Side-chain edits in a minibinder against a PEP-CTERM sorting domain-containing protein

The site on this Pseudoduganella buxea protein poses a problem of mixed chemistry. It consists largely of strands on which aromatic rings lie among charged and polar side chains, so a binder must cover nonpolar surface while accommodating groups that need hydrogen-bond partners. All structures and binding outcomes described here come from computational prediction, not measurement.

Target sequence: MLKQLIVVGALGACTLAHAEVKDLQVVFKGFINERTNTFDPNGRLQAFFSVDDLNNDGSYSLDEVVYFQAGSIYGTGCGDDYPVFTCLSSFSYTPGSAPIFQAEYAVHDEMFYRSESWNTGVSYSNSFSSMWGNSYYYGYRWTAETQTYVLSATAAVPEPEQYAMLGLGLAGLLAFSRRKRG

Starting binder, 67 residues: QKRKFDDPFEFLAFQIAQGVRNLIQMRGIELKATEDEVIDFVYDNLDEYIKLDWDEIADKVLKKFNN

This is the structural model for those sequences.
């Protein structure tokens, strides 16, 4: 069973930005690196999601996710836009517990194939192969030592030097849709 | 995905760049380059990289932009 240290999203959460939609970031830290088969305490994954606050039962399901971004996956549905397939196929989040989701991104191009797979609590992977014989695989496996932090999108992030996830100085994301075009 | 690519090698470079940026992020490193800069870098050097693994590409990207 997945065991995680969950930082309550109360860090800076006293400013629930607005009552009806909650904007959240999850950071997972500490993984077995599948390329080395060794534990990397600095290995991290993150996702951003927004949930509709109108659900007052204290948990959020897939139908309540109004924004989702993790790695190459943007959006809350499943669909093909040849040559790309993307899908958020399951999602569950109860405050105080780790968000659980499954998501997939795949590119079936004539010259190459690429896929990215999220199965939180189990594994993350990315694979690539090309008509020239290139192939590459990387991924992380969750362990009992994998930590989970859930933060309000307006809160200070656990990785203060990283632009990648959030806020503004971390341009190139994602929550701003096209990051660099602004 | 949000860009149309007339050149199929530019689309390949885009996909490699996405994977490389994800890998750099997984290492906990803030990349100072924009998405478009990474795509262009991969595209301009694609013939050198077809046989390179993505860890090697990620290291070269960091050298170019974070130094």
């Amino acid at each position: 069973m997945l065991k995680q240290l969950i930082v309550v999203g109360a860090l800076g959460a006293c400013t629930l930005a607005h009552a009806e939609v909650k904007d959240l970031q999850v950071v997972f830290k500490g993984f077995i690196n599948e390329r080395t088969n060794t534990f990397d305490p600095n290995g991290r994954l993150q996702a951003f999601f927004s949930v509709d606050d109108l659900n007052n039962d204290g948990s959020y399901s897939l139908d309540e996710v109004v924004y989702f971004q993790a790695g190459s996956i943007y959006g809350t549905g499943c669909g093909d836009d040849y040559p790309v397939f993307t899908c958020l196929s399951s999602f569950s989040y109860t405050p105080g517990s780790a968000p659980i989701f499954q998501a997939e991104y795949a590119v079936h191009d004539e010259m190459f194939y690429r896929s990215e797979s999220w199965n939180t609590g189990v594994s993350y992977s990315n694979s690539f192969s090309s008509m020239w014989g290139n192939s590459y695989y990387y991924g992380y496996r969750w362990t009992a030592e994998t930590q989970t932090y859930v933060l309000s999108a307006t809160a200070a992030v656990p990785e203060p030097e990283q632009y990648a996830m959030l806020g503004l100085g971390l341009a190139g994301l994602l929550a701003f849709s096209r990051r660099k075009r602004g | 995905q949000k860009r149309k690519f007339d050149d199929p090698f530019e689309f390949l470079a885009f996909q490699i760049a996405q994977g490389v940026r994800n890998l750099i992020q997984m290492r906990g490193i803030e990349l100072k380059a924009t998405e478009d800069e990474v795509i262009d870098f991969v595209y301009d050097n694609l013939d050198e990289y077809i046989k390179l693994d993505w860890d090697e590409i990620a290291d070269k990207v960091l050298k170019k932009f974070n130094n």

The binder's first helix makes most of the starting contacts. F9, F11 and L12 lie against a target patch that includes M111, F112 and W132, Q15 and N22 supply hydrogen bonds, and M26 sits among the target's tyrosines. Each trial edits the best binder so far, called the parent, and is compared with it.

Trial 1. With F9→M/M26→D, predicted engagement of the target wanes, and no reliable pose emerges. In the parent, F9 rests on target M111 and W132, while M26 packs against target L45, Y124, Y138 and Y140. Aspartate would put a charge in that largely nonpolar cluster, a plausible cost, although the loss of the F9 ring may also contribute.

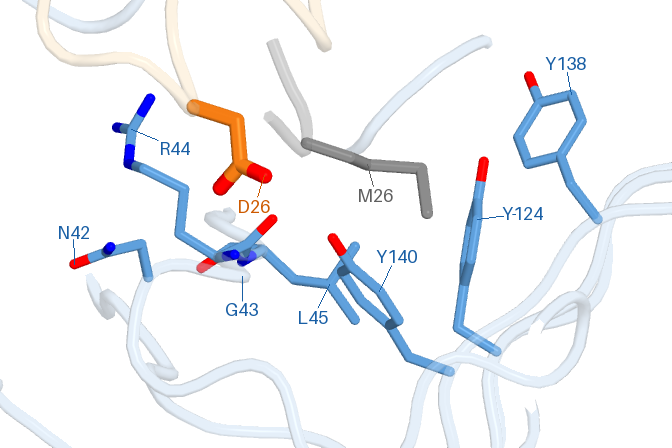
M26→D laid onto the parent's pose near target L45, Y124, Y138 and Y140, with the old side chain gray, the new one orange and target residues blue. Each close-up shows one of several predicted models, with close polar atoms joined by dashes; the text counts only contacts that most of the models share.

Trial 2. After F11→Y/R27→L, the modelled interface is much less stable and cannot be placed with confidence. The parent's F11 lies against target P83, V107, D109 and F112, whereas R27 only grazes target N42 and Y140. The added hydroxyl may fit poorly, or the lost arginine may matter more than its contacts suggest.

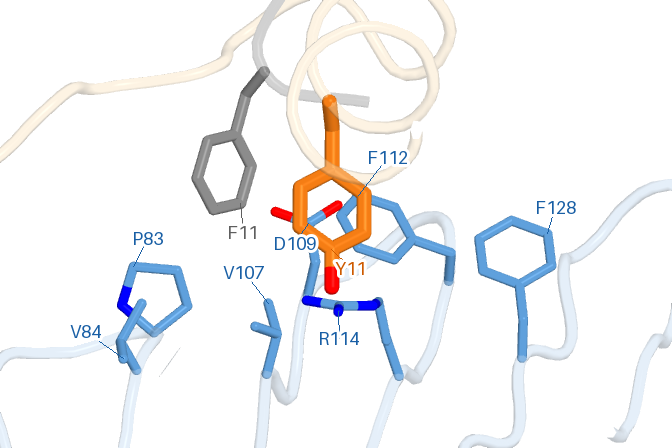
F11→Y laid onto the parent's pose near target P83, V107, D109 and F112.

Trial 3. For F11→M/Q15→I, binding is expected to decrease, and the pose is uncertain. The parent's Q15 hydrogen-bonds to target Y105 and R114, which an isoleucine side chain cannot do. That loss is a reasonable explanation, but the simultaneous removal of the F11 ring prevents a firm assignment.

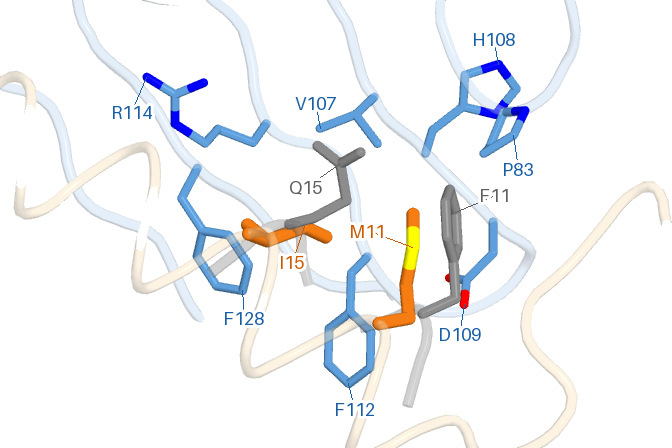
F11→M/Q15→I with target P83, V107, F112 and R114.

Trial 4. R21→M is predicted to bind about as well as the parent. Neither side chain makes a persistent target contact, which probably explains why the charge is dispensable. The pose shifts and binder Q15 gains packing against target Y105, but the edit is not retained.

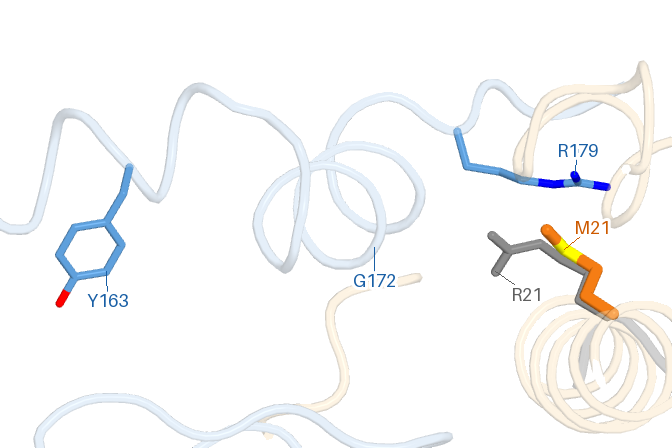
R21→M with target Y163, G172 and R179.

Trial 5. In the L23→F/R27→Y variant, the predicted interaction is greatly weakened, leaving no dependable pose. The parent's L23 packs against target Y138, and a larger, rigid ring may not fit there. R27 is also replaced again, so either edit could be responsible.

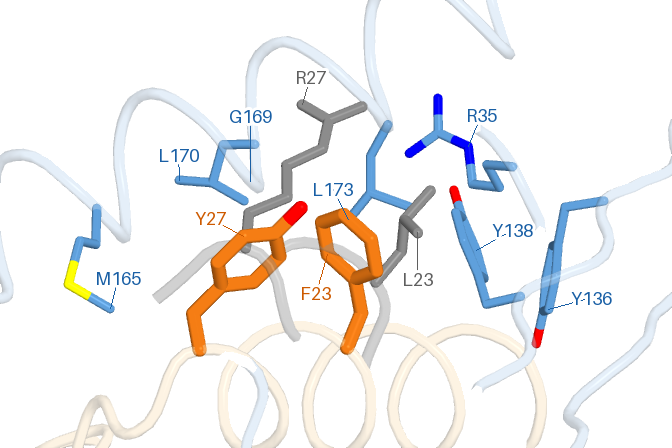
L23→F/R27→Y with target R35, Y136 and Y138.

Trial 6. With F11→N/I29→N, predicted engagement persists essentially unchanged. N11 only brushes target F112, giving up the broad packing of phenylalanine, and position 29 makes no lasting contact before or after. The pose shifts, and binder Q25 loses its packing on target Q46. The contacts do not explain this tolerance, but it argues against blaming trials 2 and 3 simply on the loss of phenylalanine. The parent is kept.

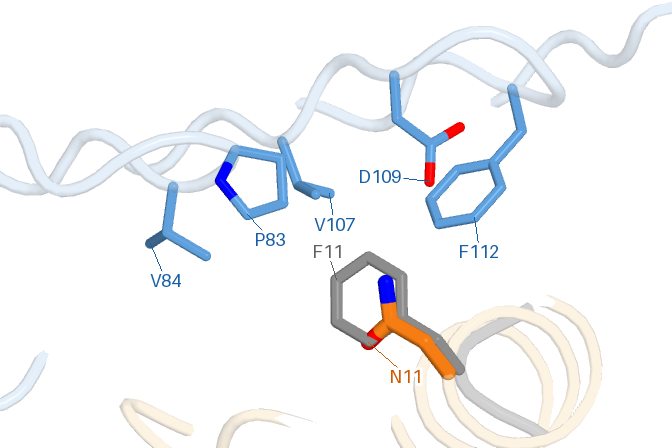
F11→N with target P83, V107, D109 and F112.

Trial 7. After R3→K/G19→P, the computed interface is far less stable and has no well-defined pose. R3 has no regular target partner, whereas the G19 backbone hydrogen-bonds to target Y138. Proline lacks a backbone NH and tends to distort helices, making it the likelier cause in the middle of the main binding helix.

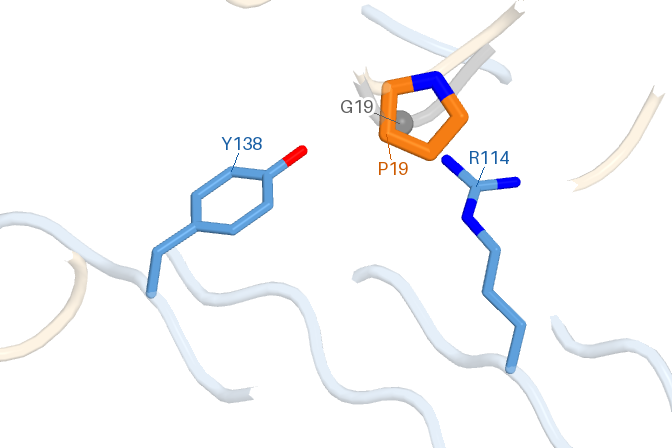
G19→P laid onto the parent's pose near target R114 and Y138.

Trial 8. For K2→N/L23→R, binding is expected to fall, with no trustworthy placement of the binder. K2 makes no steady contact in the parent, but arginine at 23 replaces a compact nonpolar partner for target Y138 with a long, charged one. Together with trial 5, this suggests that leucine suits the position, though neither trial isolates it.

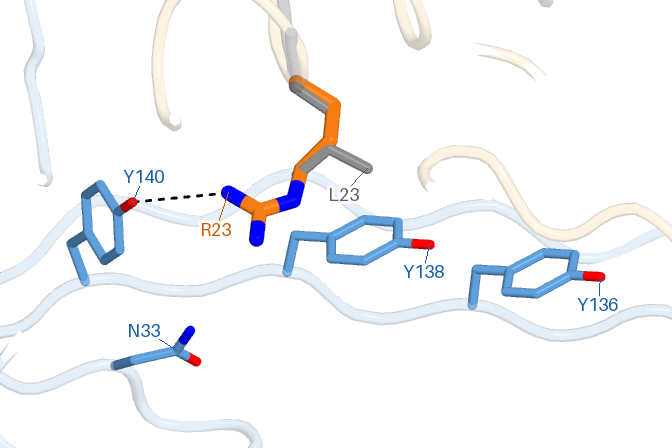
L23→R with target Y136, Y138 and Y140.

Trial 9. R3→I/I16→L is predicted to match the parent roughly, and is not carried forward. L16 packs on target F128 as isoleucine does, consistent with a conservative exchange. In a shifted pose, I3 reaches target L173 and L174, outside the main site, and binder Q15 adds packing on target Y105. These extra contacts bring no evident net benefit.

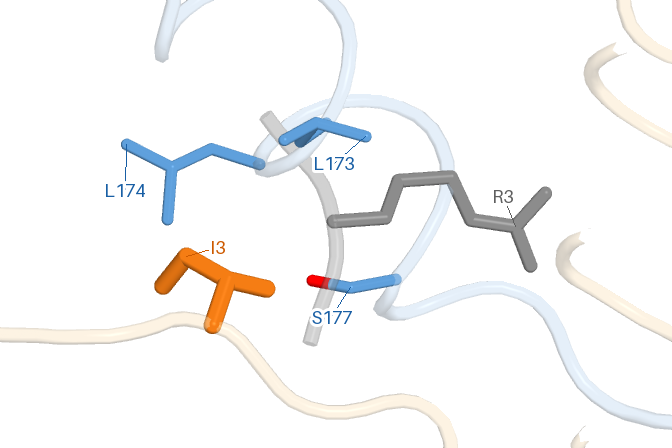
R3→I near target L173 and L174, with the old binder laid onto the new pose.

Trial 10. In the Q18→E variant, the predicted interaction is strengthened. Glutamine at this first-helix position barely reaches target S72 and R114, whereas glutamate hydrogen-bonds to S72 as the pose adjusts. A carboxylate is a strong acceptor for a serine hydroxyl, and the nearby positive charge of R114 may also favor it, although no salt bridge is seen. This variant becomes the parent.

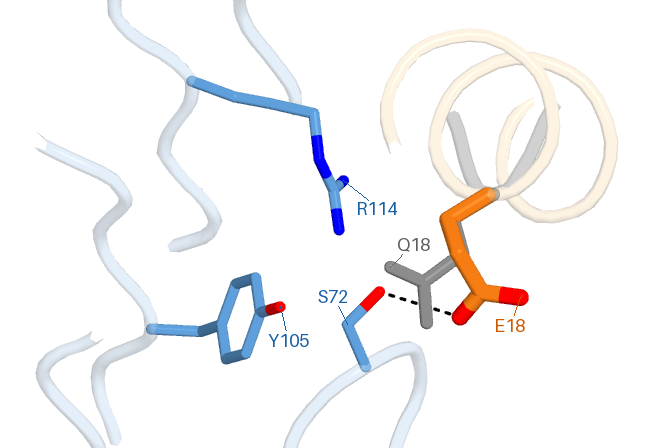
Q18→E with target S72, Y105 and R114.

Trial 11. With N22→E/K51→E, predicted engagement wanes sharply. The parent's N22 hydrogen-bonds to target S72 and E116. In a shifted pose, E22 instead forms a salt bridge with target R114 and hydrogen bonds to Y124 and N126, but lies close to the negative charge of E116. Binder Q15 and G19 also lose backbone hydrogen bonds to target R114 and N126, respectively. Repulsion plausibly outweighs the new bonds, though the charge reversal at 51, which touches the target only lightly, may contribute.

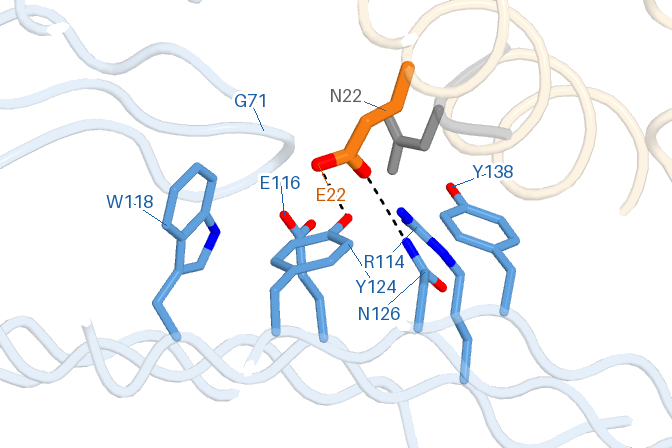
N22→E with target R114, E116, Y124 and N126.

Trial 12. After G19→W/D36→W, the modelled interface is less stable. The parent's G19 makes a backbone hydrogen bond to target N126, while W19 instead packs against target R114, N126, S127, F128 and Y136. Position 36 stays clear of the target. The pose moves and gains some contacts elsewhere, but binder Q15 loses its packing on target V107 and its backbone bond to R114, and binder I16 leaves target F128. The bulky ring at 19 may be displacing the helix.

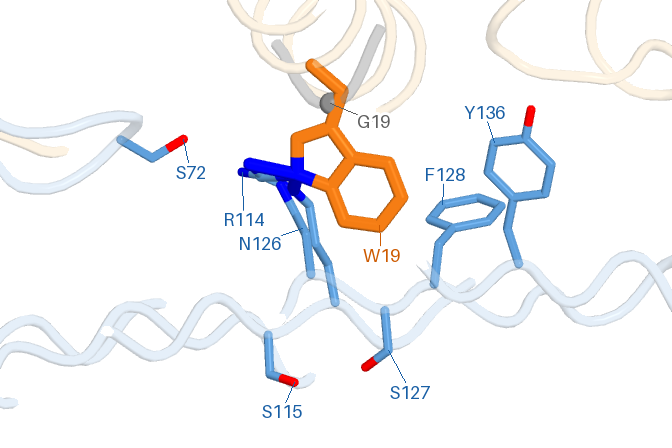
G19→W with target R114, N126, F128 and Y136.

Trial 13. For R27→I/L52→P, binding is expected to drop steeply, and the pose is unresolved. The parent's L52 packs on target W132 from a loop, and proline could both remove that contact and constrain the backbone. This is also the third replacement of R27 to accompany a large predicted loss, a pattern that its marginal contacts do not explain.

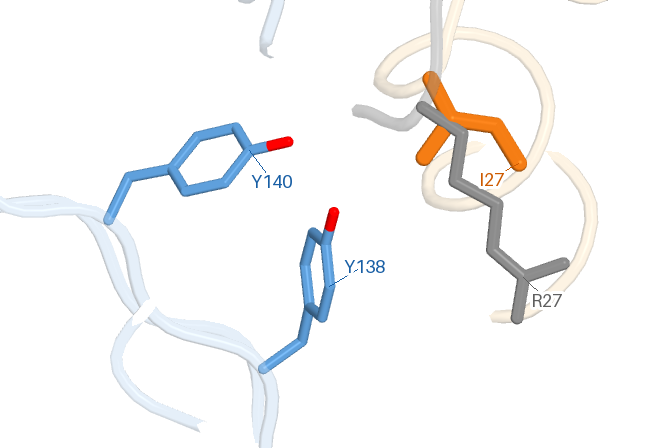
R27→I with target Y138 and Y140.

Trial 14. F14→L/N22→E is predicted to bind much more weakly than the parent and yields no convincing pose. F14 has no sustained target contact, while N22 again gives up an amide that can donate a hydrogen bond to target E116. A second large loss with a different accompanying edit strengthens the inference that an acid is unsuitable at 22.

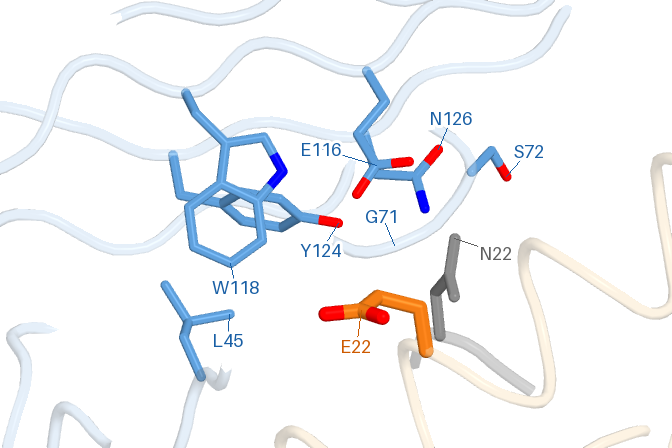
N22→E with target S72, E116, Y124 and N126.

Trial 15. In the G28→L variant, the predicted interaction is severely weakened, and the binder has no assured placement. G28 lies in the loop after the first helix, in slight contact with target N42 and R44. Leucine may crowd these residues or disfavor a backbone turn that glycine adopts easily.

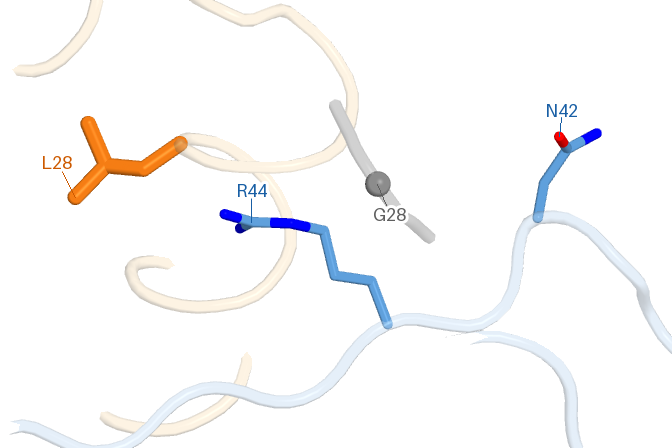
G28→L laid onto the parent's pose near target N42 and R44.

Trial 16. With Q25→H, predicted engagement declines. The parent's Q25 lightly touches target R44 and Q46, and histidine keeps only the contact with R44. A flexible amide may reach Q46 more readily than a ring does, but such faint contacts explain little of the loss.

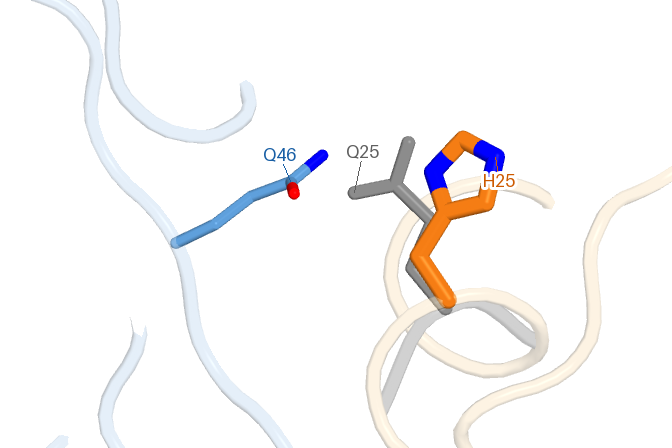
Q25→H with target Q46.

Trial 17. After K2→Q/I50→Y, the modelled interface is much more stable. Q2 packs on target V84, where lysine has no steady contact. Y50, in the second helix, keeps the packing on target W132 and adds a backbone hydrogen bond to N134. As the pose shifts, binder M26 packs on target L45, and binder D53 gains a salt bridge with target R35 and packing on Y136, while Q15 and G19 lose some contacts. An aromatic partner for W132 and a neutral residue beside V84 are both plausible benefits, and their shares cannot be separated. Both edits enter the parent.

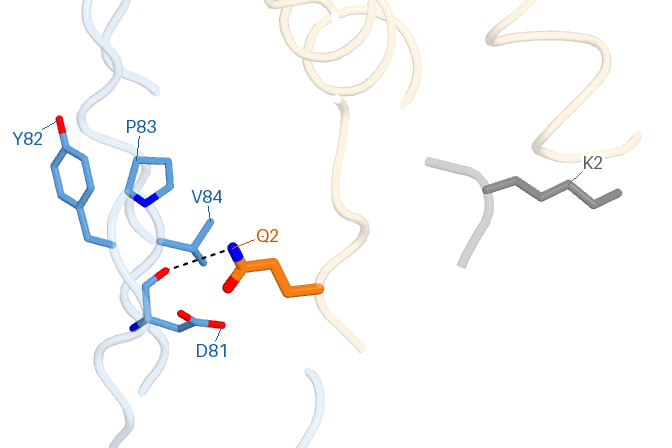
K2→Q near target D81, P83 and V84, with the old binder laid onto the new pose.

Trial 18. For Q15→R, binding is expected to decrease greatly. Arginine keeps the hydrogen bond to target Y105 and packs on V107 and F112, but loses glutamine's hydrogen bond and packing with target R114, plausibly because the two positive charges repel. In the shifted pose, binder E18 bonds to target Y105 and R114, yet binder Q2, F9 and F11 lose packing on target V84, M111 and V107, respectively.

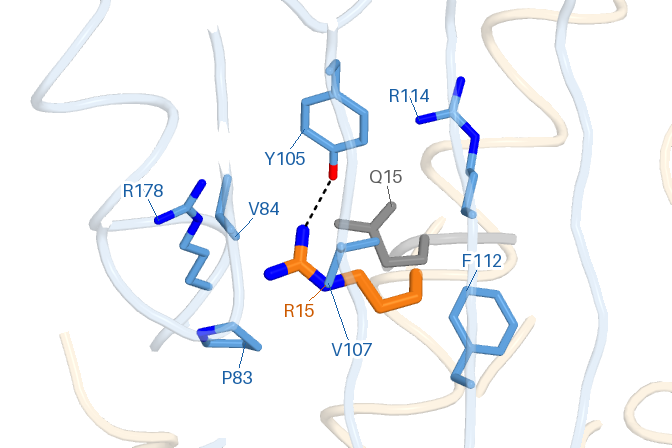
Q15→R with target Y105, V107, F112 and R114.

The best design is that of trial 17, carrying K2→Q/Q18→E/I50→Y. It has a confidently modelled interface and is predicted to bind far better than the starting binder.

Final binder: QQRKFDDPFEFLAFQIAEGVRNLIQMRGIELKATEDEVIDFVYDNLDEYYKLDWDEIADKVLKKFNN

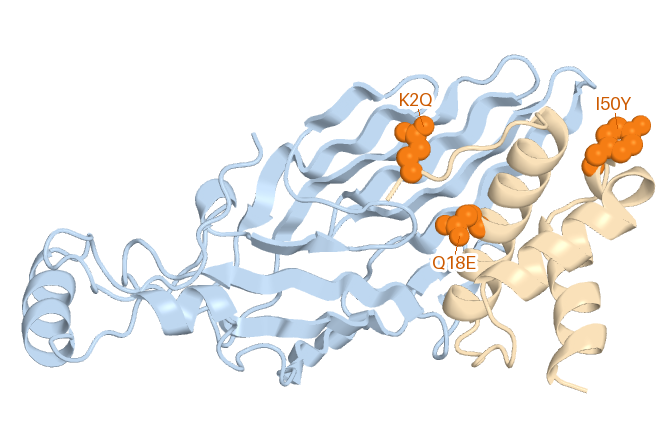
The final complex, with the target pale blue, the binder pale orange and side chains that differ from the start shown as orange spheres.

For this target, the predictions favor a helix whose polar residues match their neighbors in charge. The binder is best served by neutral Q15 beside target Y105 and R114, acidic E18 at target S72, and neutral N22 at target E116. Nonpolar L12, L23 and M26 cover the target's aromatic rings, while F11 appears replaceable in at least one context. Beyond that helix, the favored design pairs Q2 with target V84, sets Y50 and W54 against target aromatics, and forms salt bridges from K4 to target D81 and from D53 and D55 to target R35.

Single edits argue against arginine at binder position 15, histidine at 25 and leucine in place of G28. Paired edits suggest, less directly, keeping G19, L23 and R27, and avoiding acids at 22 and 26 and proline at 52. Added contacts alone are a poor guide, since they can accompany weaker predicted binding when they bring like charges together or displace existing interactions.